Q: The target is a CopZ zinc binding domain-containing protein from a Nitrospirota bacterium, possibly just one domain of it: MSDCCSISESTAPEPVKTSSKANCVSCGAVSLPVERLTLLHQLKHPQLMNIPEVSFHFCVEPDCDLVYFGDDKTVYRRNDLRQDVGQKSTNPDRTLCYCFDVKQSNVLEERKMTGQSESKNFVMEQVKLKRCACDTRNPSGQCCLKDFPKN

The starting minibinder is: FNVEEAEKQAEKALRELKRDFKRKEPKLKKQKGYEEVKEYVEEAIEYVRENLRIIRKLKKLLKKLN

Modelled complex:
């Protein structure tokens, strides 16, 4: 699967390379690479001053306080980012889609009321229309659709 | 903490953000989500500019202490 979304893109970021995954230095979870540009959009003021020029990964474990770790053992934690990391939150209002500010509570409440989520459907349509900038907005640098709860 | 290195890193970050947006912008303008992405990127750029301003003030203060 070259993309998490099956949409033809003329301005899309390059397909995610199958570059090396790495184990989180704190929790051991197999984690995915993340681009420096994503860190530049996500980190708070003091952290921006000292981003090493090494490869970084996004820790996928929800219970782990690490968000990013580098090959040089540099770590960034949830409080080092300028926004809440929905993938690391137990809050029912955690963000699922950063581009359109869709929260878990929106999706779950809609499913409870009608059997489907209009918010999720909206996001899927926007991704088809290439209106998503996940490499900038999502802390993981990845498409947000895979983070939506299963039916 | 090295104020000179911090300044260099902030200047580099600012260049990287601006260059990346300039490279992407022609294609992004063709997308209906352009304005939202532009605003988010401009916020990041302004954040780095504020950081750089603070770093330069710290650098100036540190010189006065010596």
């Amino acid at each position: 699967m070259s993309d998490c979304c099956s949409i033809s893109e003329s301005t899309a970021p390059e397909p995610v390379k199958t570059s090396s995954k790495a184990n989180c230095v704190s929790c051991g979870a197999v984690s995915l690479p993340v681009e420096r540009l994503t860190l530049l959009h996500q980190l708070k003021h003091p952290q921006l001053m000292n981003i090493p020029e090494v490869s970084f990964h996004f820790c996928v474990e929800p219970d782990c306080d690490l968000v990013y770790f580098g090959d040089d053992k540099t770590v960034y934690r949830r409080n080092d980012l300028r926004q809440d990391v929905g993938q690391k939150s137990t809050n029912p209002d955690r963000t699922l889609c950063y581009c359109f500010d869709v929260k878990q509570s929106n999706v779950l409440e809609e499913r409870k009321m009608t059997g489907q989520s209009e918010s999720k459907n909206f996001v899927m349509e926007q991704v088809k229309l290439k209106r998503c900038a996940c490499d900038t907005r999502n802390p993981s640098g990845q498409c947000c659709l895979k983070d939506f709860p299963k039916n | 903490f090295n104020v000179e290195e911090a300044e260099k890193q902030a200047e580099k970050a600012l260049r990287e953000l601006k260059r990346d947006f300039k490279r992407k912008e022609p294609k992004l303008k063709k997308q209906k989500g352009y304005e939202e992405v532009k605003e988010y990127v401009e916020e990041a750029i302004e954040y780095v500019r504020e950081n750089l301003r603070i770093i330069r003030k710290l650098k100036k203060l540190l010189k006065k202490l010596n």

Where do they meet?

A: The binder's two helices lie against a helical stretch of the target that includes R36, L37, L40, H41, H45 and M49. Target loops around C99 to D101 and K130 to R137 lie alongside. All structures and binding effects here are computed, with no experimental measurements behind them.

Q: Binder F1 rests on target M49, and binder D20 on target L37. What does F1W+D20Q do?

A: It is predicted to weaken binding. No reliable pose emerges, so the cause is unclear and the starting design stays.

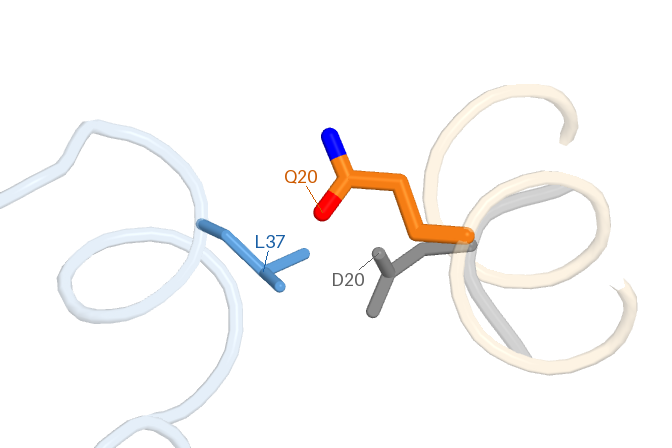
D20Q is overlaid on the earlier pose near target L37, with the old side chain gray, the new one orange and the target blue. Throughout, dashed lines are the polar contacts of just the one model drawn; some don't hold up in repeat predictions, and the text doesn't count them.

Q: And D20W+E43W, where binder E43 only grazes target R82?

A: Predicted binding is weaker, again without a dependable pose. The bulky rings may be hard to accommodate.

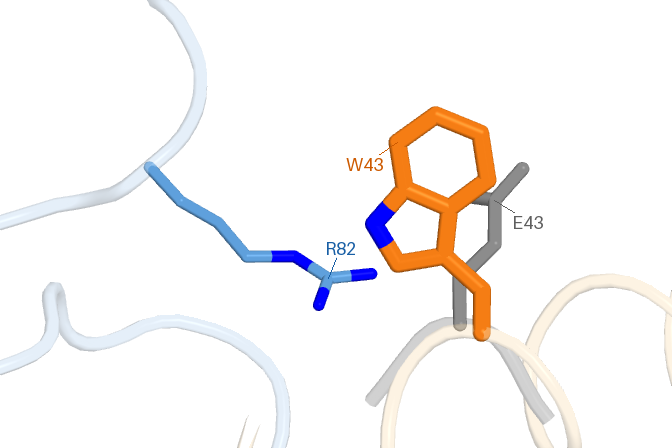
E43W is overlaid on the earlier pose beside target R82.

Q: What about K18Q+Q31F, at two positions with no steady target contact?

A: This is predicted to strengthen binding, and it becomes the best design so far. Binder Q18 makes no lasting contact, while F31 settles on target C99 and F100, plausibly giving the binder's loop a hydrophobic foothold.

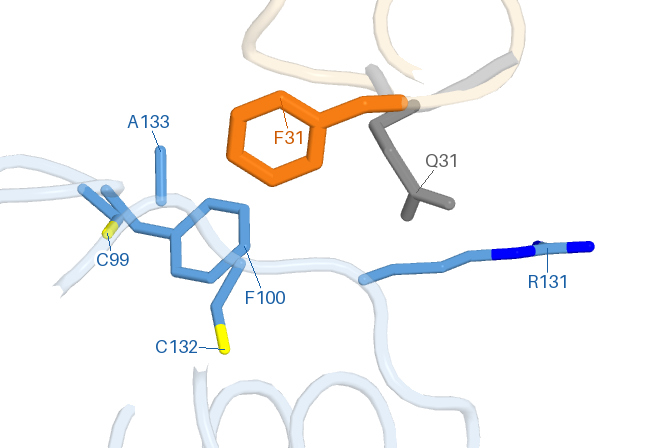
Q31F is shown in the new pose with target C99, F100 and R131 to A133.

Q: Binder E16 forms a salt bridge with target R36 and touches L40, while binder V37 meets target R137 and binder N51 meets target M49. How does E16Q+V37F+N51Q fare?

A: Predicted binding is stronger, and all three carry forward. Binder Q16 hydrogen-bonds to R36, Q51 stays on M49, and the larger F37 reaches target A133 as well as R137. Extra packing may help, though no mutation is isolated.

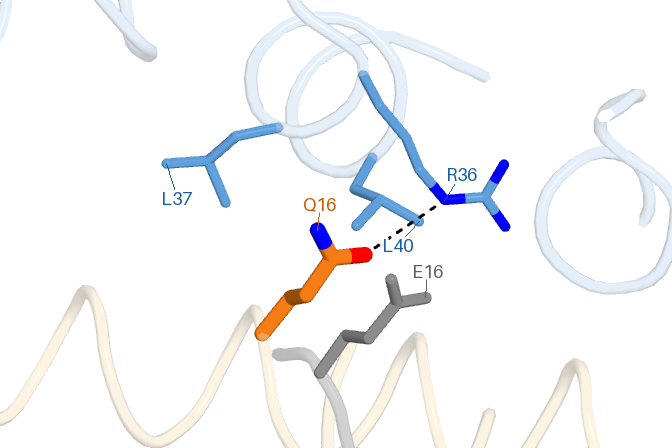
E16Q is shown with target R36, L37 and L40.

Q: Binder Q16 bonds to target R36, and D20 now hydrogen-bonds to target H41. What comes of Q16E+D20N?

A: The pair is predicted to weaken binding. The R36 salt bridge returns, but binder N20 touches H41 without bonding to it, which may outweigh the gain.

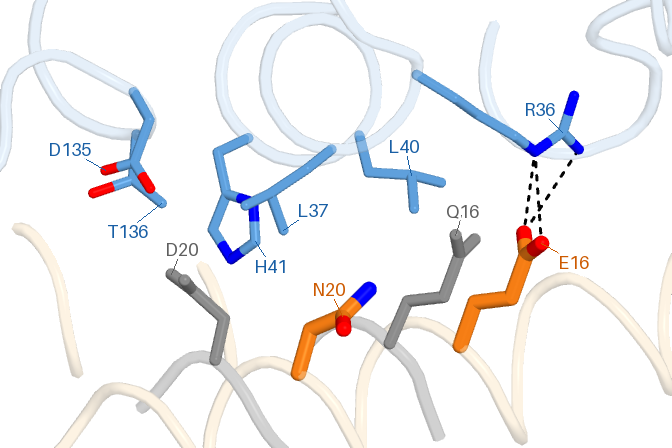
D20N and Q16E are shown with target R36, L37, H41 and D135.

Q: Binder L17 lies against target L40 and H41, and K27 brushes target K130 and R131. What about L17M+K27R?

A: Predicted binding is much weaker. The pose shifts, binder M17 loses H41, and R27 finds no steady partner. Leucine's shape may help seat the helix.

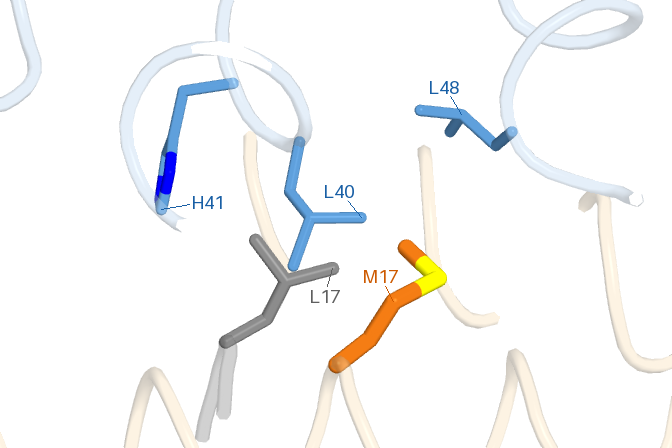
L17M is shown with target L40, H41 and L48.

Q: Take E4K+Q16E+L61K. Of these, only Q16 has steady contacts, with target R36 and L40.

A: Predicted binding is essentially unchanged, so the best design so far stays. Binder E16 forms its salt bridge and neither lysine engages the target. That suggests D20N was the costlier half of Q16E+D20N.

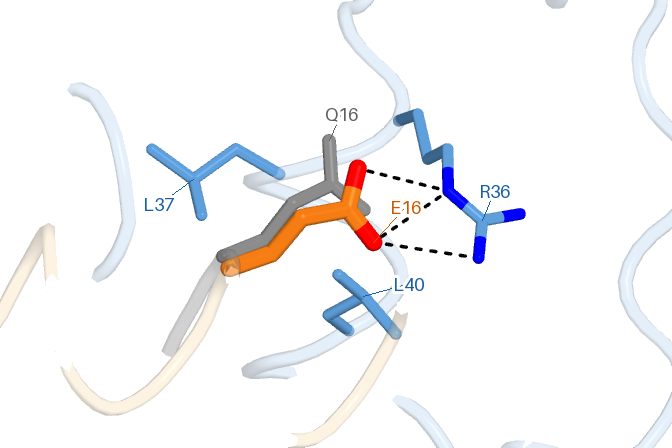
Q16E is shown with target R36, L37 and L40.

Q: L17I+K27R+E36R revisits binder L17 and K27, and replaces binder E36, which sits near the like-charged target D101. The result?

A: It is predicted to weaken binding greatly. Binder R27 bonds to the backbone of target C132 and R36 has no steady partner. The pose moves, and binder I17 trades target L40 and H41 for L48. Leucine again looks important, although K27R accompanies both of its replacements.

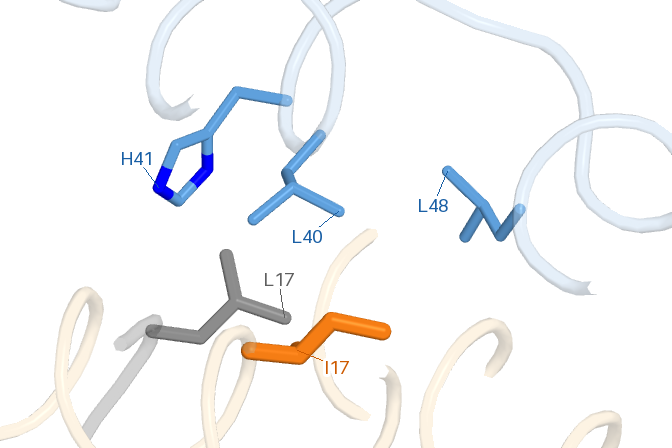
L17I is shown with target L40, H41 and L48.

Q: With binder Q16 bonded to target R36, and F31 lying on target F100 and R131, what does Q16E+F31Q do?

A: Predicted binding is much stronger, making this the best design so far. Binder Q31 packs against target C99 and F100 and hydrogen-bonds to R137 and the R131 backbone. Binder K27 gains a bond to the target's C132 backbone.

Since Q16E made little difference in another combination, the glutamine is the likelier cause: its amide forms bonds that a phenyl ring cannot. Both mutations restore starting residues, and Q31 had no steady contact then, so its value seems to depend on its surroundings.

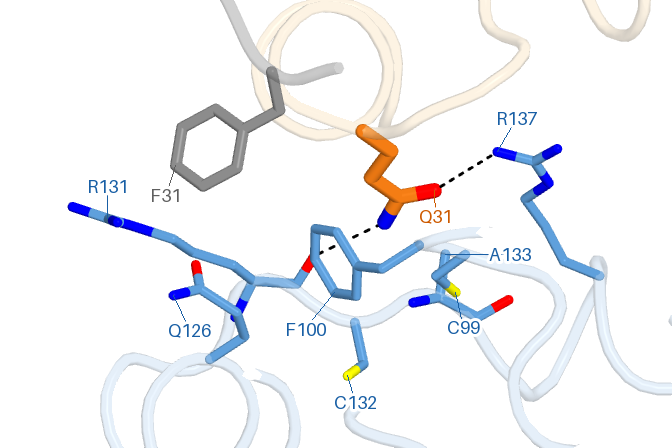
F31Q is shown with target C99, F100, R131 and R137.

Q: Binder D20 touches target L37 and bonds to H41, Y47 lies on target H45 and P46, and Q51 on target M49. How about D20Y+Y47T+Q51N?

A: The predicted weakening of binding is large. Binder Y20 bonds to target D135 and T136 instead of H41, T47 gives up P46 for M49, and N51 stays on M49. The new bonds may not repay the lost H41 bond and the missing ring at 47.

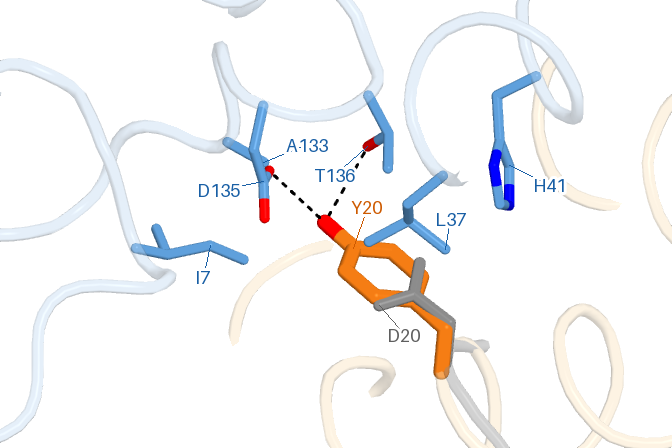
D20Y is shown with target L37, H41, D135 and T136.

Q: And V48T+Q51I, both at binder residues touching target M49?

A: Predicted binding is weaker. Both still touch M49, but binder L17 and D20 lose packing against target H41. A small reseating may be responsible.

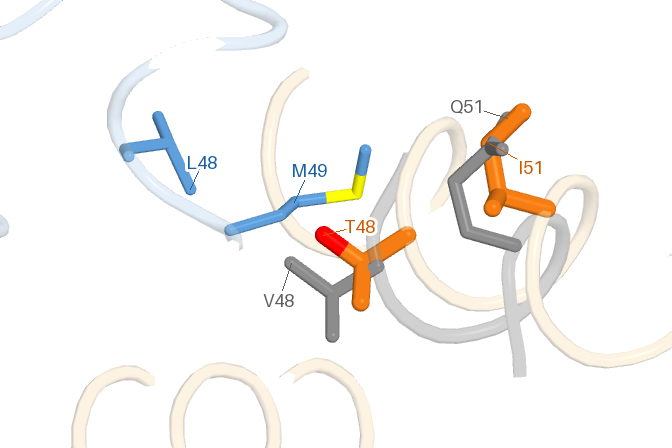
V48T and Q51I are shown with target L48 and M49.

Q: Binder K12 pairs with target E53, K27 bonds to the target's C132 backbone, and Q31 to target R131 and R137. What follows from K12P+K27R+Q31M?

A: This is predicted to weaken binding sharply. Binder R27 keeps its bond, but P12 loses the salt bridge and M31 packs without hydrogen bonds. Proline may also distort the first helix.

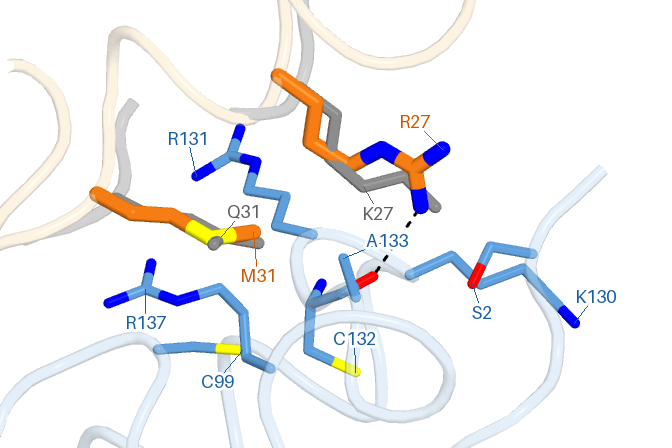
Q31M and K27R are shown with target C99, R131, C132 and R137.

Q: R23G+K27H changes that same lysine and binder R23, which skims target M1 and L37. What happens?

A: Binding is predicted to be weaker. Binder H27 touches target M1 and R131 but loses the C132 bond, perhaps for lack of reach. Glycine could also loosen the helix.

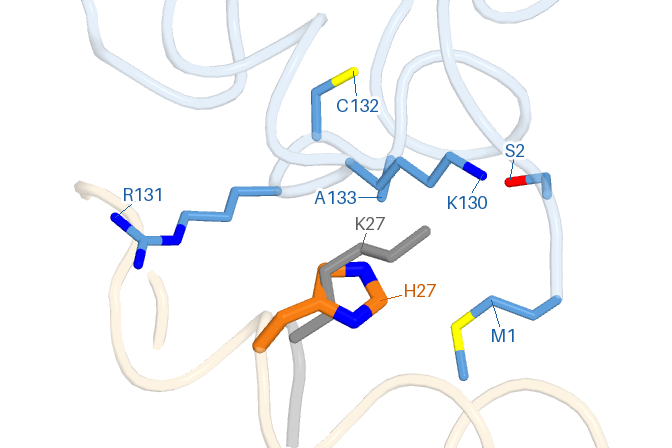
K27H is shown with target M1, R131 and C132.

Q: Binder Q9 grazes target R36, M49, I51 and E53. Binder K32 lies on target F100 and D101, its backbone bonding to C99 and R137, and Y47 covers target H45 and P46. What of Q9R+K32R+Y47F?

A: Predicted binding stays about level, and nothing is adopted. Binder R9 remains peripheral, while R32 and F47 keep the old contacts. Backbone bonds can survive a side-chain swap, and the hydroxyl at 47 seems dispensable.

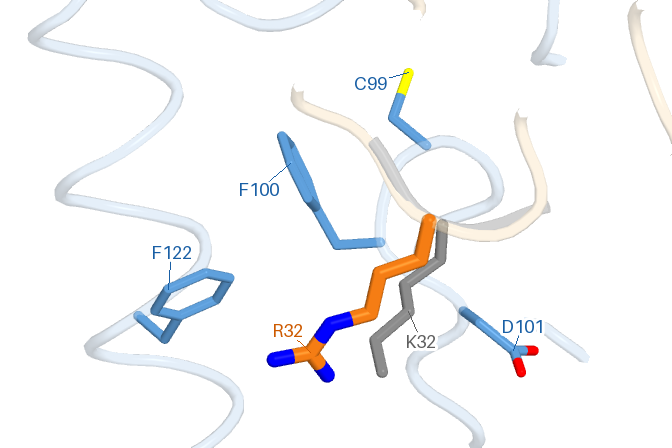
K32R is shown with target C99, F100 and D101.

Q: R23K+Q31N+R53K alters the barely engaged binder R23, the doubly bonded Q31, and R53, which has no steady contact. How does it compare?

A: It is predicted to weaken binding. Binder K23 meets target S2, but N31 touches only F100, and binder K27 and K32 lose their bonds to target C132 and C99. Asparagine is probably too short to hold this network together.

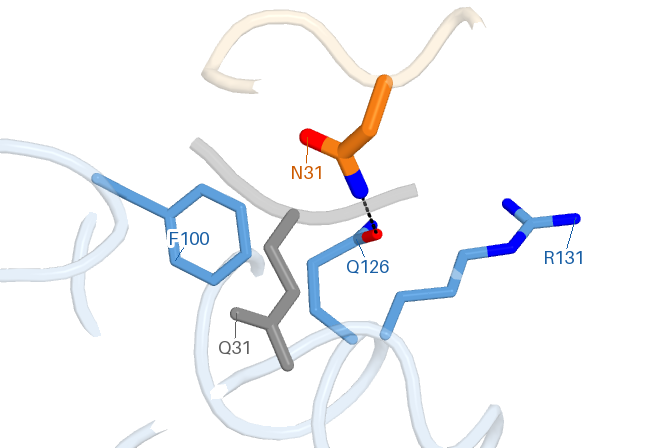
Q31N is shown in the new pose with target F100, Q126 and R131.

Q: Binder L17 sits on target L40 and H41, K24 pairs with target D135, and Q51 touches target M49. What about L17D+K24Y+Q51D?

A: Predicted binding is far weaker, with no trustworthy pose. Putting charges against hydrophobic residues while removing a salt bridge is a plausible cause.

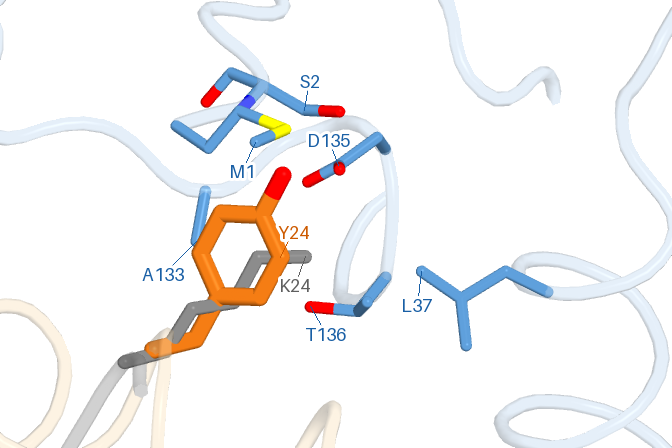
K24Y is overlaid on the earlier pose near target L37, D135 and T136.

Q: Binder K27 bonds to target C132, and F37 packs against target H41 and R137. Binder Y40 touches target H41, H45 and R82 and bonds to the L40 and L43 backbones. How does K27Y+F37I+Y40L fare?

A: The combination is predicted to weaken binding severely. Binder Y27 and L40 hardly reach the target, and I37 keeps only R137. Smaller aliphatic side chains at 37 and 40 probably leave H41 poorly covered, and leucine cannot supply tyrosine's hydrogen bonds.

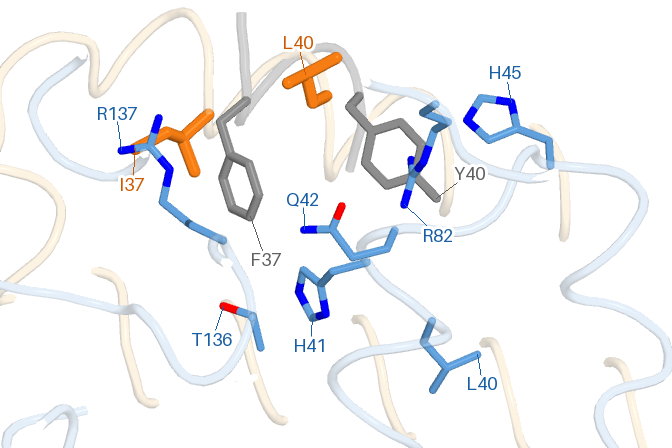
Y40L and F37I are shown with target H41, H45, R82 and R137.

Q: Binder A10 touches target M49, I55 grazes it, and K27 meets target R131 and C132. What does A10L+K27S+I55E do?

A: Predicted binding is weaker. Binder L10 and E55 keep similar contacts, but S27 loses the C132 bond, probably because serine is too short.

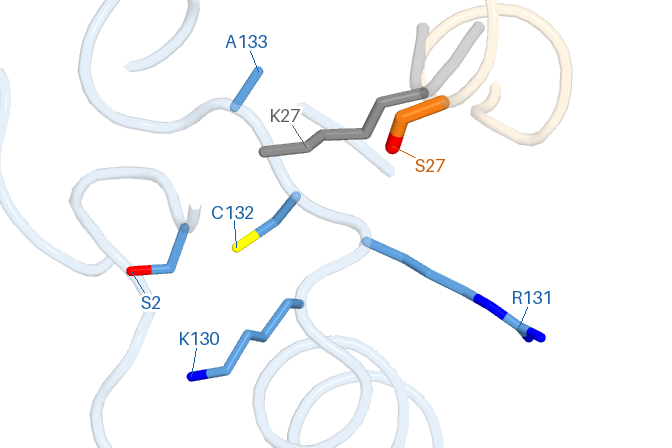
K27S is shown with target K130, R131 and C132.

Q: Which design is best overall?

A: The one produced by Q16E+F31Q. It differs from the start by K18Q+V37F+N51Q, and its predicted binding is much stronger: FNVEEAEKQAEKALRELQRDFKRKEPKLKKQKGYEEFKEYVEEAIEYVREQLRIIRKLKKLLKKLN

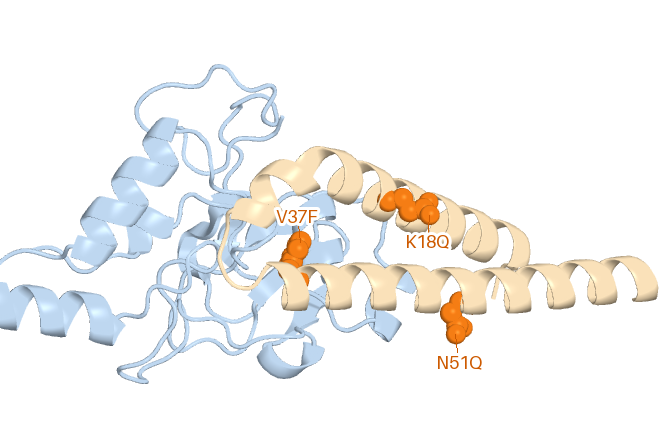
The final complex shows the target in pale blue and the binder in pale orange, with side chains changed from the start as orange spheres.

Q: What does this target want from a binder?

A: The predictions favor enclosing target H41 with binder leucine at 17, aspartate at 20, phenylalanine at 37 and tyrosine at 40. An aromatic ring at 47 covers target H45 and P46, while binder V48 and Q51 meet target M49.

At the target's loops, they favor long polar side chains: binder Q31 for R131 and R137, and K27 for the C132 backbone, with lysine or arginine at 32. Binder K12, E16 and K24 supply charge partners for target E53, R36 and D135.

They disfavor replacing binder L17 or D20, shortening residues 27 or 31, removing the rings at 37, 40 or 47, and putting proline or glycine in the first helix. Because every design changes several residues, each single-position preference remains an inference.